# Side-chain changes in a nanobody against a metallopeptidase

Target metallopeptidase: MRYEQAPDVRRLAVKIAEKTGMDWLDFSRIHFVRTRGSKSRAVARVRGLPKVFQKTLGIPAHYVIEVIAERFDRLHQNEKEKIIIHELLHIPKSMGGGYRHHDYVTAERVEMLWKAYRGRGKIRF

Starting nanobody, numbered sequentially rather than by an antibody scheme: QVQLQESGGGLVQAGESLRLSCAASGGTLSRYSVGWFRQAPGKEREFVASISRRFGSTYAMDFVKGRFTISRDNSKNTLYLQMNSLKPEDTAVYYCAASNLPYGYSYPEDFDYWGQGTQVTVSS

All structures and outcomes here were computed, not measured, and remain unverified predictions.

## Around the target's H76, N78 and R74

Trial 1. Incorporating Y59→V was predicted to reduce affinity sharply. In the starting design, the first incumbent, this CDR2 tyrosine lay against the target's H76. The variant could not be placed reliably on the target. Valine is short and branched, and probably could not cover the histidine as the tyrosine had.

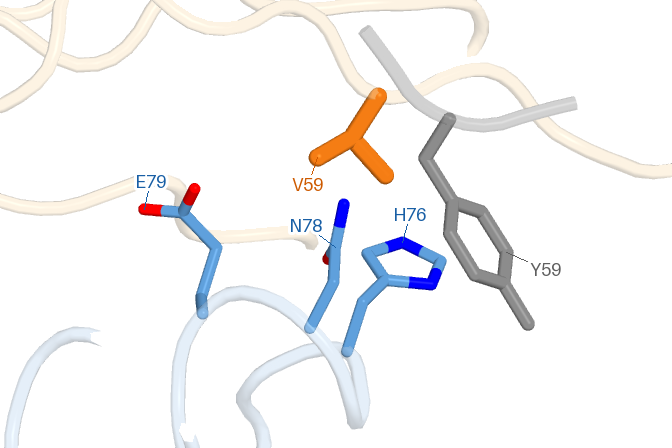
Y59→V near target H76, N78 and E79, with the old side chain gray, the new one orange and target residues blue. The close-ups each come from a single predicted structure, whose polar contacts are dashed; the text counts only contacts that most of the models share.

Trial 2. The predicted effect of S106→A on binding was strongly negative. The nanobody's S106, in CDR3, had formed a hydrogen bond with target H76, and the variant had no dependable binding position. Alanine is serine without the hydroxyl, which suggested that this small polar group mattered.

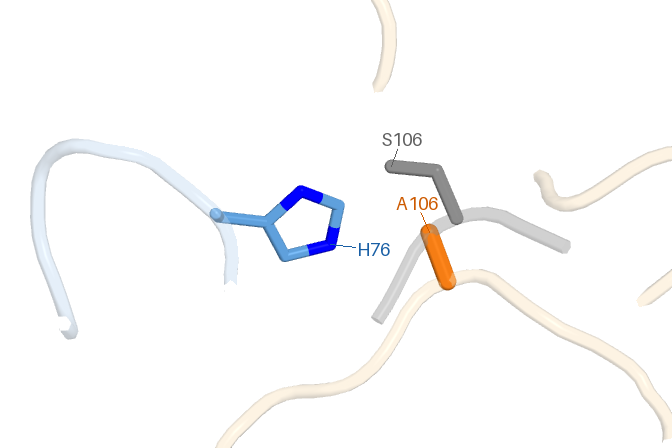
S106→A beside target H76.

Trial 3. Against the incumbent, Y59→F/S106→D likely lost on binding by a wide margin. Both original residues had contacted target H76, and with both replaced the model settled on no clear arrangement. Phenylalanine kept the ring but dropped the hydroxyl, while aspartate brought extra bulk and a negative charge. Either could have been responsible.

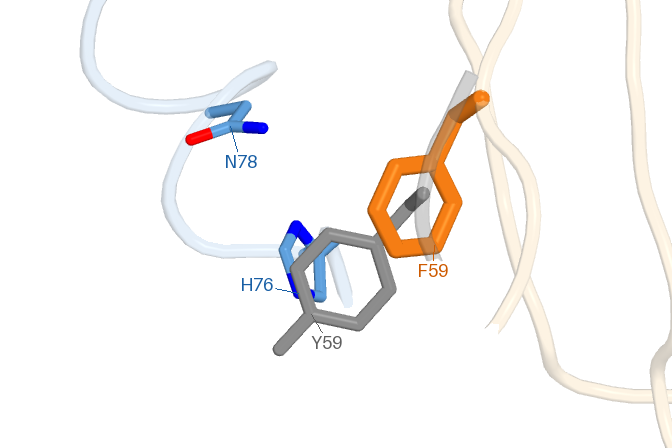
Y59→F with target H76 and N78.

Trial 4. With T58→I/D110→G engineered into the nanobody, the target was expected to find it a far looser partner. The nanobody's T58 had made a backbone hydrogen bond to target N78, and its D110 a salt bridge with target R74. No trustworthy complex emerged. Isoleucine could in principle keep a backbone bond, whereas glycine cannot form a salt bridge. That made D110→G the more obvious suspect, though it was not tested alone.

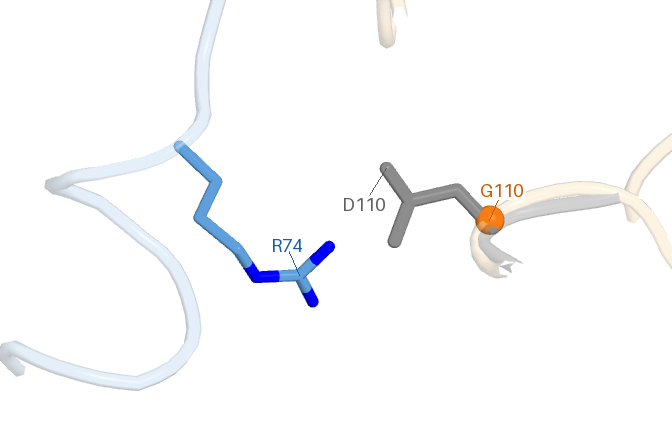
D110→G near target R74, with the variant laid onto the earlier design's pose.

Trial 5. The modelled grip of the S106→N variant on the target loosened greatly. The serine had bonded to target H76, but the variant's placement was too uncertain to assign contacts. Asparagine can also form hydrogen bonds, so polarity alone seemed insufficient. Together with the alanine result, this suggested a need for both the hydroxyl and the compact size of serine.

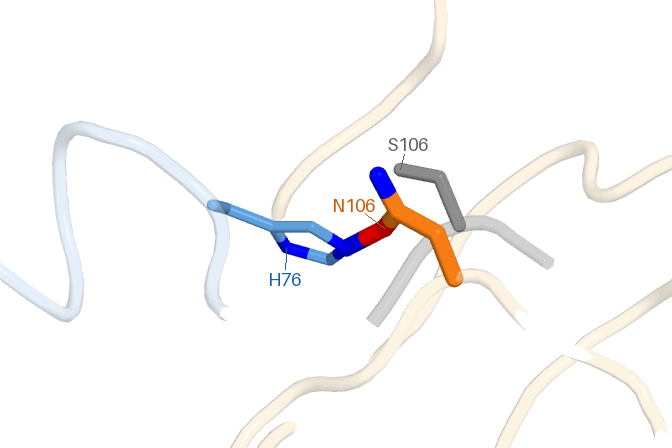
S106→N beside target H76.

Trial 6. Incorporating T58→R was predicted to boost affinity, and the variant became the incumbent. The nanobody's R58 made the same backbone hydrogen bond to target N78 that threonine had made. The long, positive side chain gained no contact of its own, so the contacts did not explain the improvement.

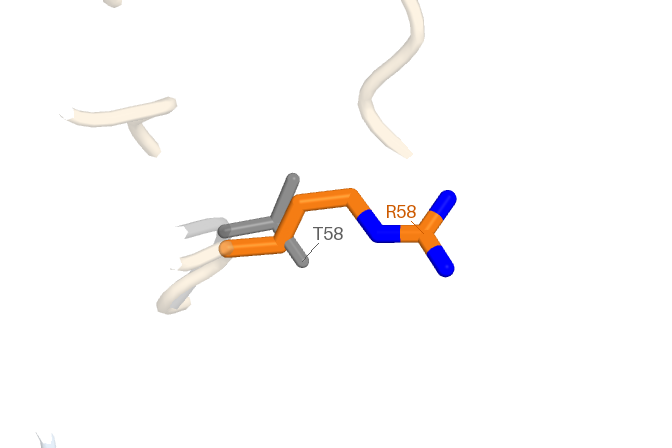
T58→R, with no target residue close enough to be drawn.

## CDR3 and the neighboring CDR2 strand

Trial 7. The computed effect of L101→Y/Y105→F on binding was heavily negative. The nanobody's L101 had only grazed target R71. Its Y105 had done much more, hydrogen bonding to the backbone of target R71, resting against R74 and L75, and bonding through its own backbone to H76. The variant found no convincing position. Phenylalanine lacks the hydroxyl for the R71 bond, but the bulkier ring at 101 could also have interfered.

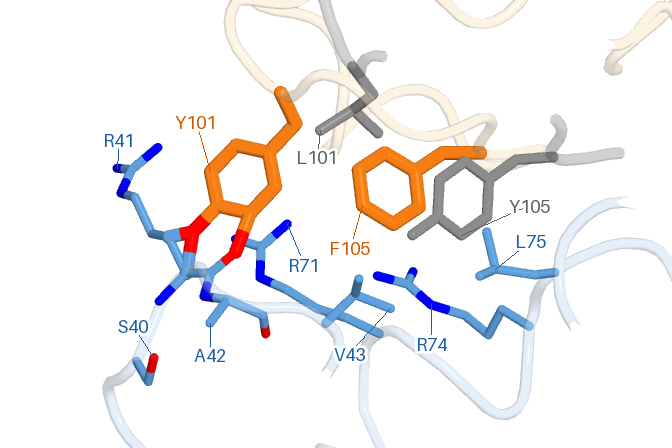
L101→Y/Y105→F among target residues including V43, R71, R74 and L75.

Trial 8. Against the incumbent, Y103→M/Y107→K likely won on binding by a wide margin, and both changes were carried forward alongside R58. The nanobody's Y103 had lain against target V43, L75, E79 and I83. Methionine gave up V43 and kept the rest. At nanobody position 107, tyrosine had leaned on target R74, whereas lysine only brushed it. The nanobody's Y105 also gained packing against target R71.

A flexible, nonpolar methionine may have fitted the L75 and I83 surface more comfortably than a rigid ring, or the smaller footprint at 107 may have let Y105 settle. The changes came together, so neither could take the credit.

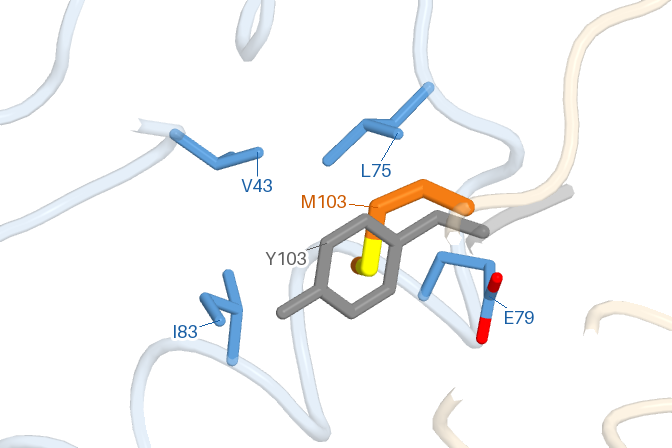
Y103→M with target V43, L75, E79 and I83.

Trial 9. With S57→P/G104→E built in, the target was predicted to find the nanobody a much looser partner. The nanobody's S57 had hydrogen bonded to target E79 and K82 and sat against E79. Its G104 had made a backbone-to-backbone bond with target H76 and a backbone bond to E79. The variant had no reliable docked arrangement. Proline removes the hydroxyl and constrains the chain, while glutamate would bring bulk and like charge close to target E79. Both were plausible causes.

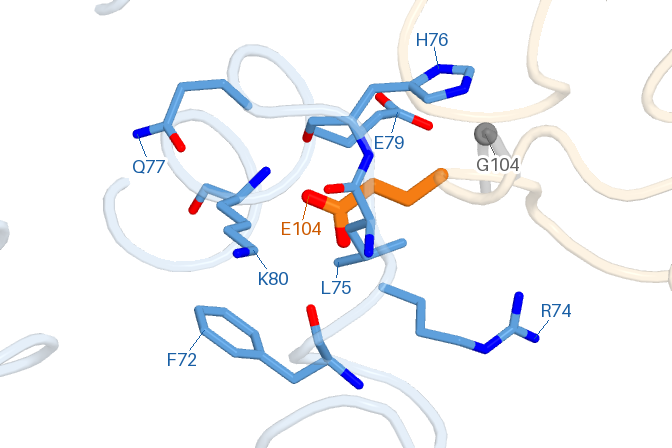
G104→E among target residues including L75, H76 and E79, with the variant laid onto the earlier design's pose.

Trial 10. The predicted grip of the Y105→L/K107→Y variant loosened drastically. The nanobody's Y105 had bonded to the backbone of target R71 and lain along R71, R74 and L75, while K107 had made only glancing contact with R74. The model could not position the variant with confidence. Tyrosine at 107 had been compatible with the starting complex, so suspicion fell mainly on the leucine, which has neither ring nor hydroxyl.

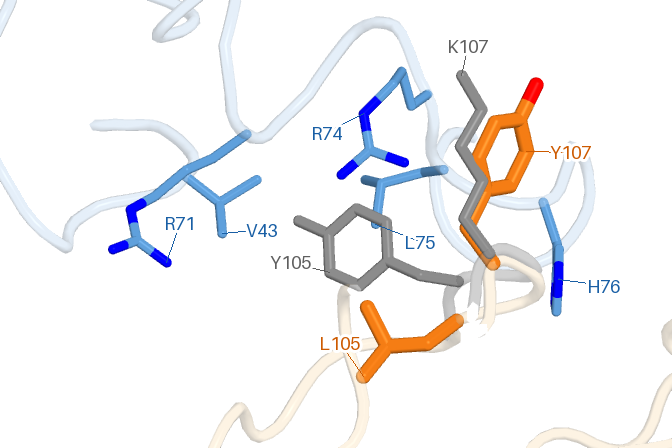
Y105→L/K107→Y near target R71, R74 and L75, with the variant laid onto the earlier design's pose.

Trial 11. Incorporating M103→K was predicted to reduce affinity severely. The methionine had nestled against target L75, E79 and I83, and the lysine variant yielded no credible complex. Lysine is similarly long and flexible, but it is charged. Since tyrosine and methionine had both been accommodated, the likely problem was burying a charge against L75 and I83, even with the acidic E79 nearby.

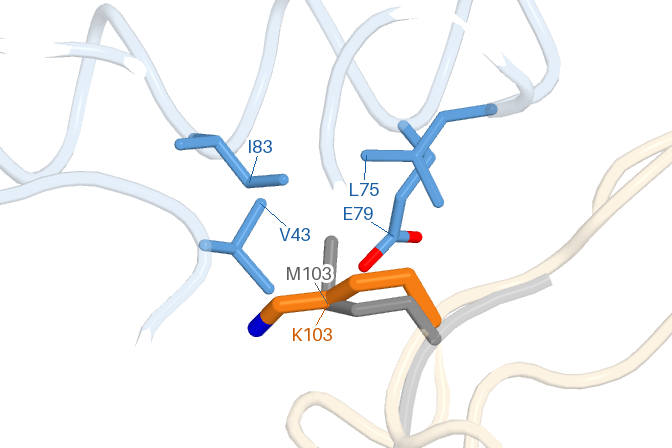
M103→K with target V43, L75, E79 and I83.

Trial 12. The modelled effect of Y59→W/G104→L on binding was strongly negative. The nanobody's Y59 had covered target H76, and the backbone of G104 had bonded to target H76 and E79. The variant's position was left unresolved. Both replacements added bulk around the same histidine, so crowding was a reasonable inference, although the share of each was unknown.

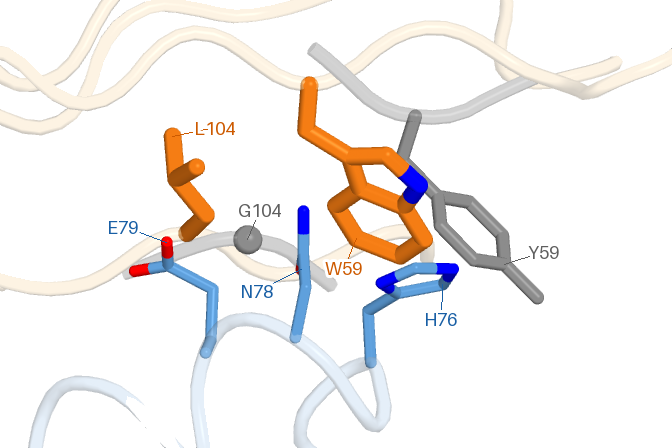
Y59→W/G104→L near target H76, N78 and E79.

Trial 13. Against the incumbent, Y105→L alone likely lost on binding, and badly. Once the tyrosine that had spanned target R71, R74 and L75 was gone, the model again found no firm placement. This change was therefore sufficient for a loss like that in trial 10. Leucine offers nonpolar surface, but probably could not replace a broad ring tipped with a hydroxyl that reached the R71 backbone.

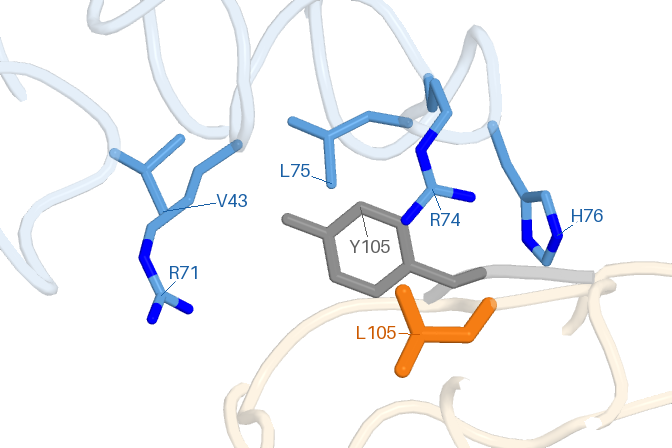
Y105→L near target R71, R74 and L75, with the variant laid onto the earlier design's pose.

Trial 14. If given V34→N/G104→S, the nanobody was expected to be a far looser partner for the target. Its position 34, in CDR1, had no steady target contact before or after. Serine at 104 kept the backbone bond to target E79 but lost the backbone-to-backbone bond with H76. The nanobody's S106 also lost its bond to H76, while S57 gained packing against target K82.

Even a small side chain at 104 may thus have shifted CDR3 away from the histidine, consistent with the glutamate and leucine variants. However, asparagine at 34 could also have disturbed the nanobody's own fold.

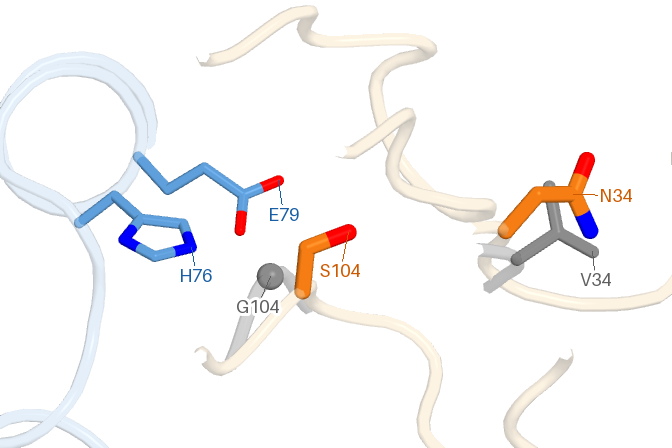
V34→N/G104→S, with target H76 and E79 drawn.

## CDR2 along the target helix from E79 to H86

Trial 15. The computed grip of the S57→E variant on the target loosened greatly. Serine had hydrogen bonded to both target E79 and K82, and the glutamate variant could not be docked with any certainty. Glutamate might have paired with K82, but it would also have placed a longer, negative side chain beside E79. A small hydroxyl, able to donate and accept hydrogen bonds, appeared better suited to this oppositely charged pair.

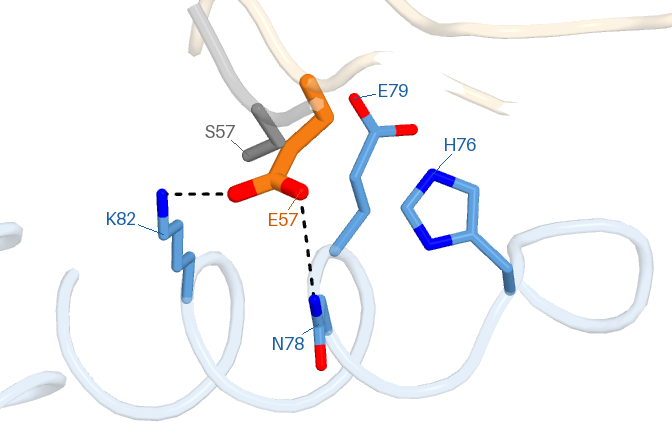
S57→E with target H76, N78, E79 and K82.

Trial 16. Incorporating R54→K was predicted to leave affinity about the same, and the incumbent stayed. The nanobody's R54 had hydrogen bonded to target H86. Lysine lost that bond and only skimmed target I83, H86 and A107, while the nanobody's F55 gained packing against H86. Either the new contact offset the loss or the arginine bond had contributed little.

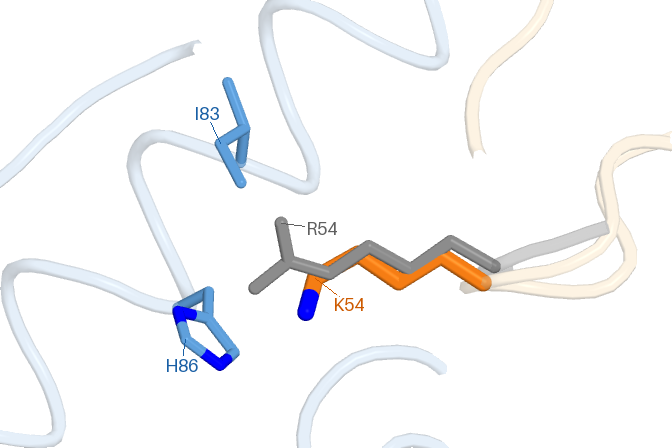
R54→K with target I83 and H86.

Trial 17. The predicted effect of F55→Y on binding was negative, though less so than in the other losses. The nanobody's F55 had rested against target K82, I83 and V110. Tyrosine kept K82 and V110, added contact with target A107 and a hydrogen bond to H86, but lost I83. Accommodating the hydroxyl may have drawn the ring off I83, exchanging useful nonpolar contact for a polar bond that did not repay it.

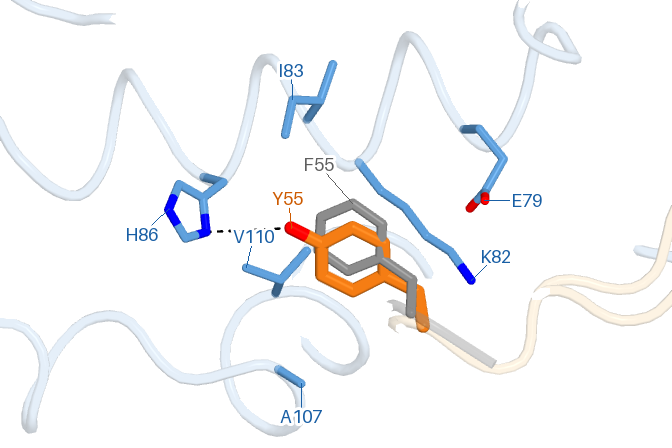
F55→Y with target E79, K82, I83, H86, A107 and V110.

## The resulting interface

The best design was that of trial 8, carrying T58→R/Y103→M/Y107→K. It had a confidently modelled interface and was predicted to bind far better than the starting nanobody.

Final sequence: QVQLQESGGGLVQAGESLRLSCAASGGTLSRYSVGWFRQAPGKEREFVASISRRFGSRYAMDFVKGRFTISRDNSKNTLYLQMNSLKPEDTAVYYCAASNLPMGYSKPEDFDYWGQGTQVTVSS

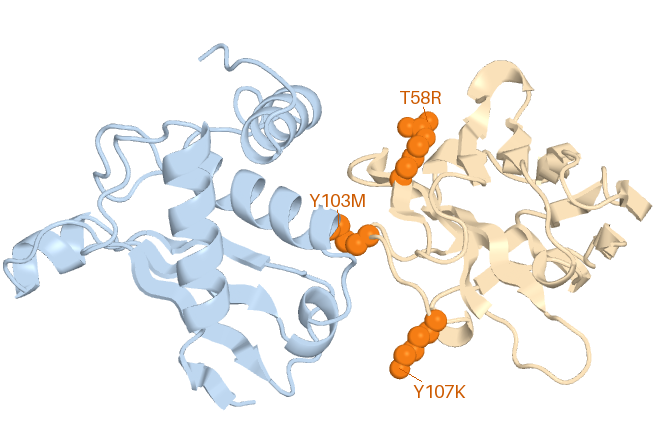
The whole final complex, with the target pale blue, the nanobody pale orange and the side chains that differ from the start shown as orange spheres.

The predictions favored a close fit around target H76, supplied by the nanobody's Y59, S106 and the backbone of G104, along with framework F47, which was never varied. Tyrosine at 59 and serine at 106 were preferred, and every variant with a side chain at 104 fared much worse, although each carried a second change. Beside this cluster, the model favored Y105 across target R71, R74 and L75. The nanobody's D110 was best retained for its salt bridge with R74, again on evidence from a paired change.

Along the target helix, the predictions favored small hydroxyls at E79, from the nanobody's S57 and untested S52. They favored nonpolar side chains over target I83, namely M103, which arrived together with K107, and F55. Arginine was preferred to threonine at nanobody position 58 for reasons the contacts did not reveal, and position 54 accepted arginine or lysine. The features to avoid were added bulk around target H76, lysine against L75 and I83, glutamate beside E79, an aliphatic replacement for the nanobody's Y59 or Y105, and a new hydrogen bond bought at the cost of contact with I83.